Engineer: The target is a DUF1521 domain-containing protein from Bradyrhizobium.

Target sequence: MWSHEVKDGKATINLGDKYTITADEKDGTWTVRNNQTGHVSRIHGDPHVDANGDGKDDFDFKKGMTFQLDDGTKITVDTVDYGKGKTISSKLTITNGDNAMVVEGLGDDKDGKNNLKVTQSNAGRTLDQLTSDGAQTIHETNQGWVDNSGRKVTQSVLINHNENPDAPPDFKTMMREAMFRRIFGRDAQPA

Starting minibinder: SERMRLLNKYFKEAIRQFDENVPFLAKQFGGKSPEEFKKRIYKIFDEIYEELKKEIEERERRE

Modelled complex:
């Protein structure tokens, strides 16, 4: 069961027992903890990623992208301008099946107010279908984050990925295919 | 036909689930009014419906 708590510009989000996500609007900071392994990735600032939890930033991103967890959960981060050529994490769209959590107001730390807001919904499948994955998807493994080819993510790997290859299938394609299978094929069971 | 019955059933359900979640979904895609967002998604539903209807009719004509 997914749950969340928001207090004083900070959020804790439990994705069942396996993952805990934290968000802090200060410096656009968010973390992903795999509770089974103890592994923590920390994203902060312009966005810098400490991918191994060792206190050293391993790579940066500028445009929105997706962090896919080992259980199929997608965390799509959007970024906004933060001045001086920087961007900052602004929104997390987190989905797995029907579950959805949306974190807004991340990185909105210049007005002295608590802007962080978390919204939970059962529309996760539709939200996922409508959400662009951004410039790149990287995948959680026991050895850290890897790209679609299984390469360990480094700054040079992210630079070499083109942000505009073929995008994931759009909503029309995904919905049409799902309907086609229900009409012309035999599905095992409705959800 | 049975396939047309299923098409109508599944589209009615998909549209209902979308309608129930429009405020949430429209908010997530900011910069667009909820009404413009709805119109865009409904147009996509209409396109899918017509495409699948044609597919059903073609297959039933072949028998």
């Amino acid at each position: 069961m997914w749950s969340h708590e928001v207090k004083d510009g900070k959020a804790t989000i439990n994705l069942g027992d396996k993952y805990t996500i934290t968000a802090d609007e200060k410096d656009g900071t968010w973390t992903v903890r795999n509770n089974q392994t103890g592994h923590v990735s920390r994203i902060h600032g312009d966005p810098h990623v400490d991918a191994n939890g060792d206190g050293k930033d391993d790579f940066d991103f500028k445009k929105g992208m997706t962090f896919q967890l080992d259980d199929g959960t997608k965390i799509t981060v959007d970024t906004v301008d933060y001045g001086k050529g920087k961007t900052i994490s602004s929104k997390l769209t987190i989905t797995n099946g029907d579950n959805a959590m949306v974190v807004e107001g991340l990185g909105d730390d210049k007005d002295g107010k608590n802007n962080l807001k978390v919204t939970q919904s059962n529309a996760g499948r539709t939200l996922d279908q409508l959400t662009s994955d951004g410039a790149q998807t990287i995948h959680e493994t026991n050895q850290g984050w890897v790209d679609n080819s299984g390469r360990k993510v480094t700054q040079s790997v992210l630079i070499n990925h083109n942000e505009n290859p073929d995008a994931p299938p759009d909503f029309k394609t995904m919905m049409r295919e799902a309907m086609f299978r229900r009409i012309f094929g035999r599905d095992a069971q409705p959800a | 036909s049975e396939r047309m019955r299923l098409l109508n059933k599944y589209f009615k359900e998909a549209i209902r689930q979308f309608d129930e979640n429009v405020p949430f979904l429209a908010k997530q895609f900011g910069g667009k009014s909820p009404e413009e967002f709805k119109k865009r998604i409904y147009k996509i539903f209409d396109e899918i419906y017509e495409e699948l209807k044609k597919e059903i009719e073609e297959r039933e004509r072949r028998e």

Analyst: Every structure and outcome here is computed rather than measured, so the effects are plausible but unconfirmed.

Engineer: What does F11W do? Phe11, in the binder's first helix, rests against the target's Met179.

Analyst: Predicted binding is essentially unchanged, so the starting design remains the template, the best so far. Trp11 meets the same methionine, and binder Leu6 picks up target Ile183. The larger ring seems to add little.

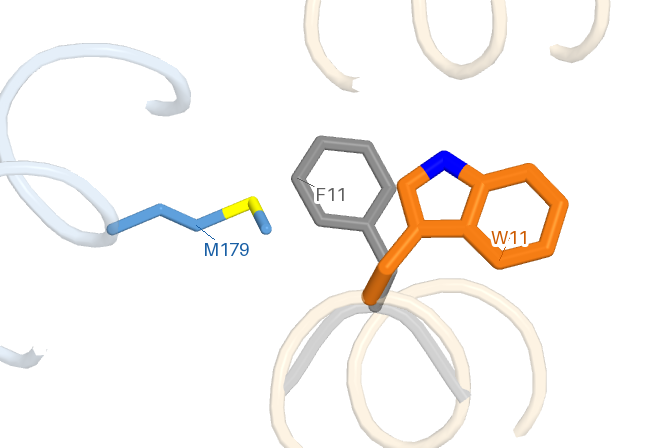
F11W beside target Met179, with the old binder laid onto the new pose, the old side chain gray, the new one orange and target residues blue. Throughout, dashed lines are the polar contacts of just the one model drawn; only those that persist from model to model count as bonds in the text.

Engineer: And Q17E? Gln17, also in the first helix, has no steady contact with the target.

Analyst: That is computed to be favorable, and the variant becomes the template. Glu17 hydrogen-bonds to target Thr126, and binder Leu25 gains target Leu130. These additions may outweigh the repulsion from the target's nearby Asp98.

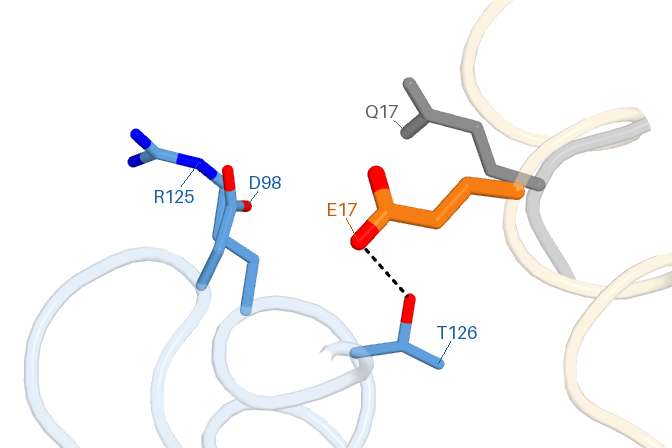
Q17E with target Asp98, Arg125 and Thr126.

Engineer: How about E2R+F11I+R40W+R59Y? Glu2 and Arg40 have no steady partners, Phe11 meets target Met179, and Arg59, in the second helix, lies against target Phe180 and Phe184.

Analyst: This variant is predicted to bind far better, and all four substitutions enter the template. Trp40 reaches target Leu130 and Phe171, while binder Phe18 gains target Thr126 and Gln129. Ile11 keeps Met179, Tyr59 keeps only Phe184, and Arg2 stays free. Binder Glu13 loses a salt bridge to target Arg182. Covering a hydrophobic patch with tryptophan could explain the gain, but no substitution is isolated.

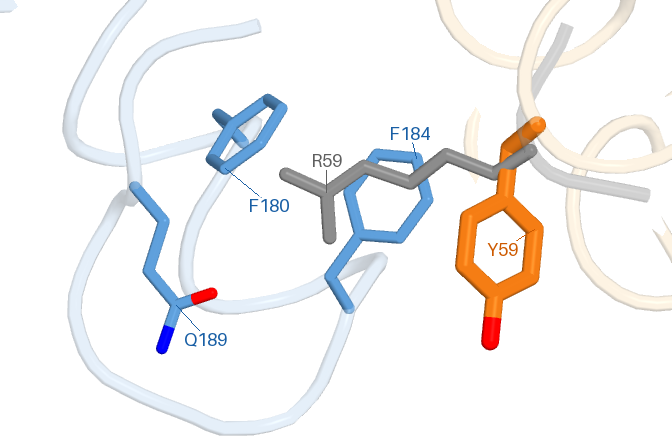
R59Y with target Phe180, Phe184 and Gln189.

Engineer: What about I41V? Ile41, in the second helix, touches the target's Phe171.

Analyst: Predicted binding is much weaker, so Ile41 stays. Val41 has no steady target contact, and binder Phe18 loses target Gln129. Binder Glu13 and Lys27 gain salt bridges, to little apparent benefit. Valine is just one carbon smaller, which suggests that reaching Phe171 takes a close fit.

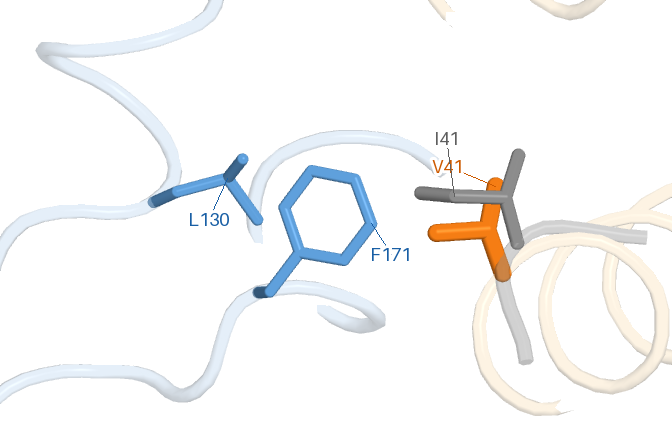
I41V with target Leu130 and Phe171.

Engineer: Take E17N+F29A+W40R+Y59R. On the target, Glu17 touches Thr126, Phe29 touches Leu127 and Leu130, Trp40 covers Leu130 and Phe171, and Tyr59 meets Phe184.

Analyst: The calculation strongly disfavors it, and the template stands. Arg40 has no steady partner, Ala29 retains only Leu130, and binder Phe18 loses Thr126, Gln129 and Leu130. Arg59 still meets Phe184. Asn17 and binder Asn21 form hydrogen bonds to target Asn122, but these probably cannot replace so much aromatic packing.

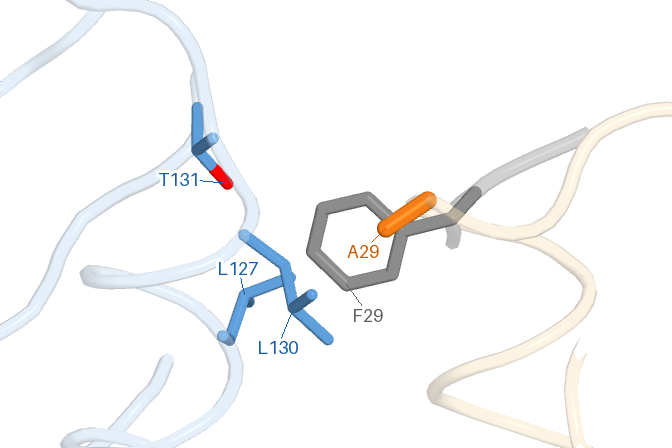
F29A with target Leu127, Leu130 and Thr131.

Engineer: What happens with R3Q+I41L+Y49R+E55D? Arg3 lies against target Ile183 and Phe184, Ile41 meets Phe171, Tyr49 has no steady partner, and Glu55 forms a salt bridge with target Arg176.

Analyst: Predicted binding is stronger, making this the new template. Gln3 and Leu41 preserve the old contacts, and Arg49 stays free. Asp55 trades the salt bridge for contact with target Phe180 and Phe184. Binder Glu13 pairs with target Arg182, while binder Ile56 loses Ile183. The credit cannot be divided, though leucine evidently has the reach for Phe171.

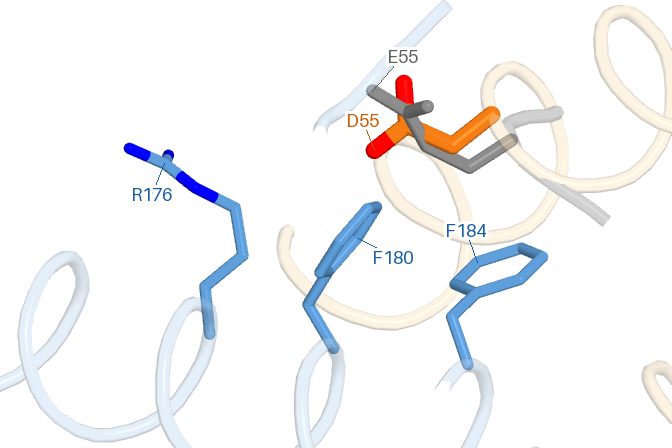
E55D with target Arg176, Phe180 and Phe184.

Engineer: And M4R+I11M+F18V+F29A? Met4 has no steady contact, Ile11 touches target Met179, and Phe29 touches Leu130. Phe18 spans the target's Thr126, Gln129, Leu130 and Phe171.

Analyst: It is computed to be highly unfavorable, so none of it is kept. Val18 loses all of the ring's contacts, whereas Met11 and Ala29 keep their partners and Arg4 finds none. Binder Gln28 also loses its backbone hydrogen bond to target Lys91. Removing a ring that bridges two target helices is a likely cause, although F29A appeared in an earlier disfavored variant too.

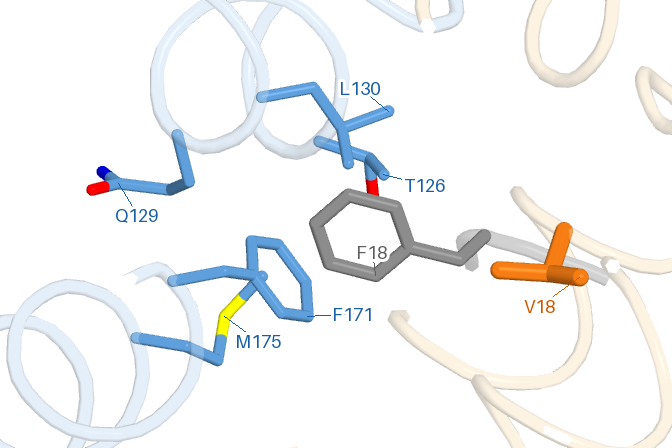
F18V with target Thr126, Gln129, Leu130, Phe171 and Met175.

Engineer: What does L41V do on its own? Leu41 now supplies that position's contact with target Phe171.

Analyst: The variant is predicted to bind much worse, and Leu41 remains. Again valine falls short of Phe171 and binder Phe18 loses target Gln129, though binder Phe24 gains target Val102. The same result in two backgrounds suggests that being hydrophobic is insufficient here without the size of leucine or isoleucine.

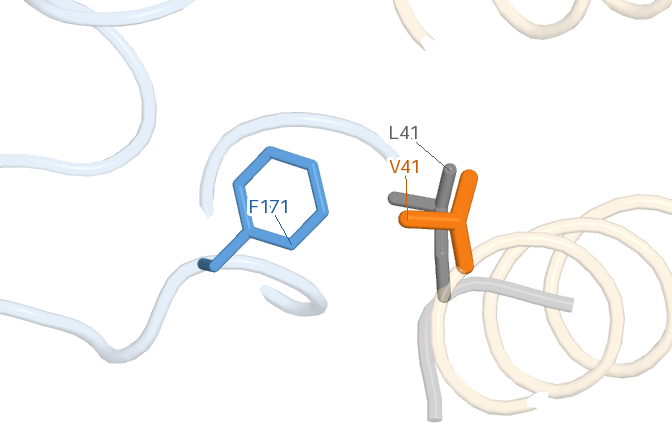
L41V with target Phe171.

Engineer: Consider I44E+E47L+I48T+E51D, all in the second helix. Ile44 touches target Phe171 and Lys172, and Ile48 touches Lys172, Met175 and Arg176. Glu47 forms a salt bridge with Lys172, and Glu51 with both Lys172 and Arg176.

Analyst: Predicted binding is far weaker, leaving the template as it is. The binder cannot be placed reliably, so the new contacts are unknown. Presumably the combination harms both packing and charge pairing, since two isoleucines turn polar, one acid disappears and another shortens.

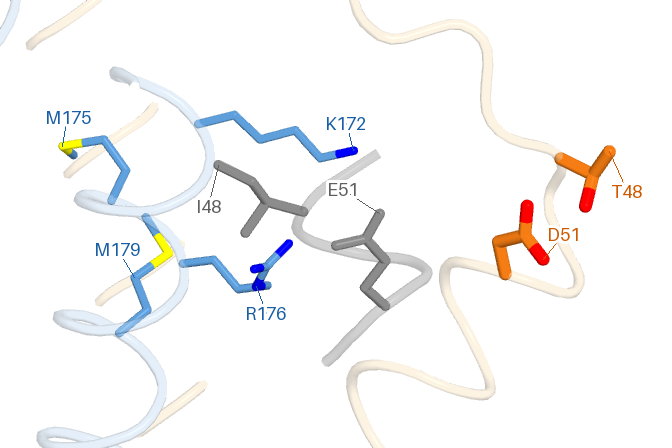
I48T+E51D with target Lys172, Met175, Arg176 and Met179, the variant laid onto the earlier design's pose.

Engineer: How does Q3R+Y10L+I48D+D55E fare? On the target, Gln3 meets Ile183 and Phe184, and Tyr10 covers Met179, Arg182 and Ile183. Ile48 sits against Lys172, Met175 and Arg176, and Asp55 against Phe180 and Phe184.

Analyst: It is heavily disfavored by the calculation and is dropped, with no trustworthy pose to inspect. Arg3 and Glu55 were tolerated in earlier templates, so suspicion falls more on shrinking Tyr10 and putting a charge beside target Met175.

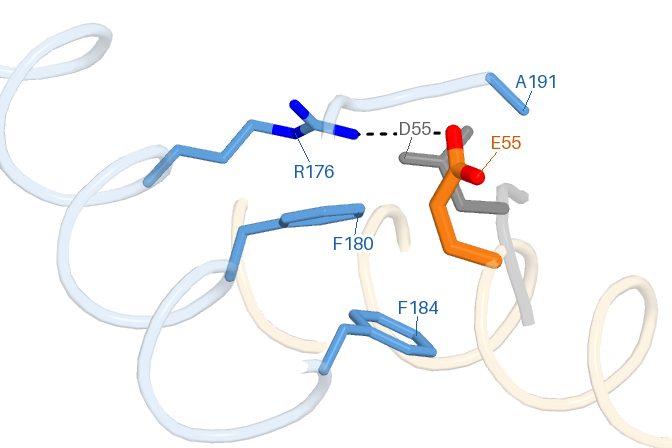
D55E with target Arg176, Phe180, Phe184 and Ala191.

Engineer: What of E13A+F37Y+L52F+D55E? Glu13 pairs with target Arg182, and Phe37 only grazes Leu130. Leu52 nestles among the target's Arg176, Met179 and Phe180, and Asp55 touches Phe180 and Phe184.

Analyst: This is predicted to bind far worse, so the template holds. Its position on the target is uncertain. An earlier template did without the Glu13 bridge and carried Glu55, so crowding by Phe52 or the added hydroxyl of Tyr37 seems more suspect.

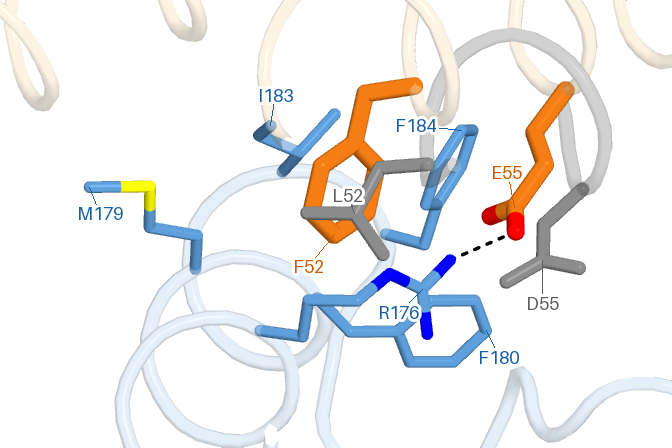
L52F+D55E with target Arg176, Met179, Phe180, Ile183 and Phe184.

Engineer: And I56V? Ile56, late in the second helix, touches the target's Phe184.

Analyst: The calculation is about neutral on it, and the template keeps Ile56. Val56 still reaches Phe184, and binder Phe29 gains target Thr131. Unlike at position 41, the contact survives losing a carbon, which probably explains the tolerance.

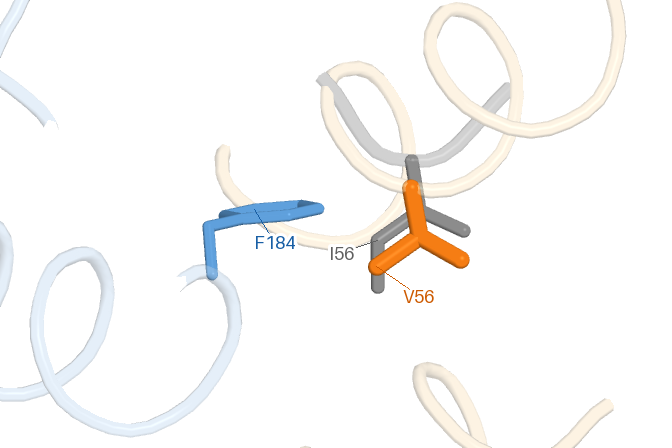
I56V with target Phe184.

Engineer: Then F18Y+Q28L+L41Q+R62L? Phe18 touches target Thr126, Gln129, Leu130 and Phe171, the last shared with Leu41. Gln28 has a backbone hydrogen bond to target Lys91 and contacts Val102 and Leu127. Arg62 just brushes target Ala191.

Analyst: That set is computed to be very unfavorable and is not adopted. No dependable pose emerges. Tyr18 and Gln41 both bring polar groups toward Phe171, where burying them could be costly, but the other substitutions may contribute.

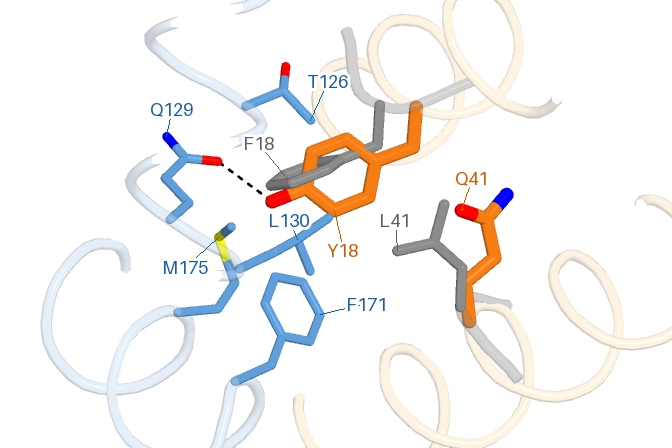
F18Y+L41Q with target Thr126, Gln129, Leu130, Phe171 and Met175.

Engineer: What about L6Y+Q28Y+I44S+R62F? On the target, Leu6 touches Ile183, Gln28 engages Lys91, Val102 and Leu127, Ile44 meets Phe171 and Lys172, and Arg62 skims Ala191.

Analyst: Predicted binding is weaker, so the template is unchanged. Tyr28 lies against target Lys91, Val102 and Glu104 and hydrogen-bonds to Thr119, but gives up Leu127 and the backbone bond. Ser44 loses Phe171, Tyr6 hardly reaches Ile183, and Phe62 has no steady partner. Binder Glu51 also loses its bridge to Lys172. The losses seem to outweigh what Tyr28 adds.

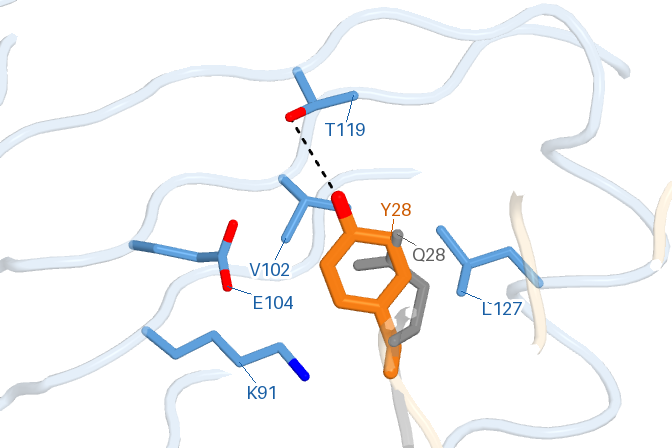
Q28Y with target Lys91, Val102, Glu104, Thr119 and Leu127.

Engineer: And Q3M+F37H+F45L+I48D? Gln3 meets target Ile183 and Phe184, and Phe37 lightly touches Leu130. Phe45 spans the target's Phe171, Met175 and Met179, and Ile48 contacts Lys172, Met175 and Arg176.

Analyst: The calculation disfavors it by a wide margin, and the template stays. The pose is too uncertain to read. A smaller residue at 45 and a charge at 48 may spoil the packing around Met175. Every variant with a polar residue at 48 is predicted to bind far worse, though each carries other substitutions.

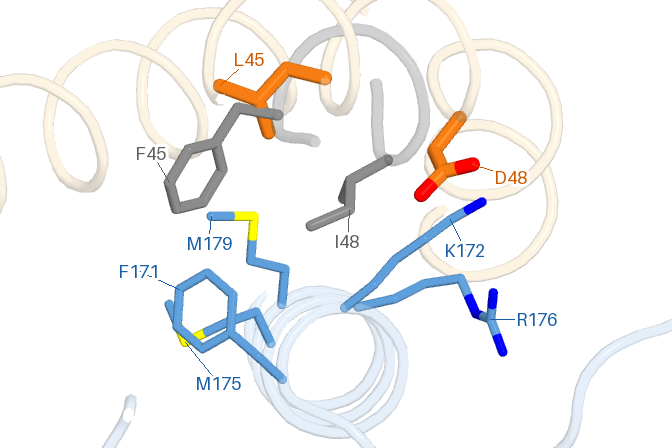
I48D+F45L with target Phe171, Lys172, Met175, Arg176 and Met179, the variant laid onto the earlier design's pose.

Engineer: Which design comes out best overall?

Analyst: The one carrying E2R+R3Q+F11I+Q17E+R40W+I41L+Y49R+E55D+R59Y. It is predicted to bind far better than the start, with a confidently modelled interface.

Final sequence: SRQMRLLNKYIKEAIREFDENVPFLAKQFGGKSPEEFKKWLYKIFDEIREELKKDIEEYERRE

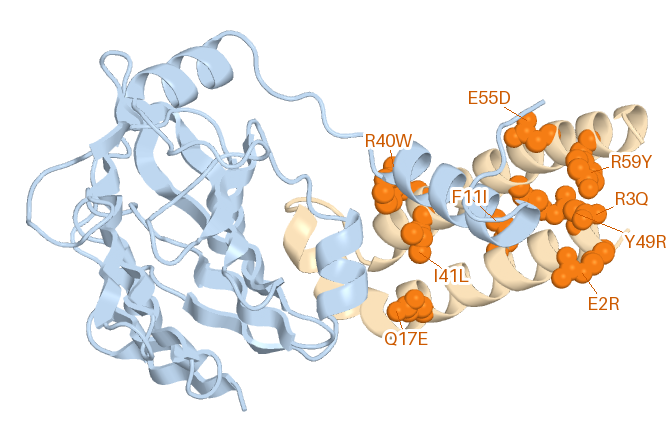
The final complex, with the target pale blue, the binder pale orange and side chains that differ from the start as orange spheres.

Engineer: So what does this target want from a binder?

Analyst: The predictions favor broad hydrophobic coverage of two target helices, one bearing Leu127 and Leu130, the other running from Phe171 to Phe184. The clearest requirement is leucine or isoleucine at binder position 41, reaching Phe171. Combined substitutions suggest keeping aromatic Phe18 and Trp40 around Leu130 and Phe171, and nonpolar Ile44, Phe45, Ile48 and Leu52 along the Phe171 helix. Binder Tyr10 covers more of that helix, while Phe24, Leu25, Gln28 and Phe29 cover the Leu127 and Leu130 side.

Among polar positions, the calculation favors glutamate over glutamine at 17, near target Thr126. The best design also pairs binder Glu47 and Glu51 with target Lys172, Glu51 with Arg176, and Glu13 with Arg182. Positions 11 and 56 appear more forgiving of hydrophobic size. The predictions argue against valine at 41 and, less directly, against shrinking the central rings, enlarging Leu52, or putting polar side chains at 41, 44 or 48.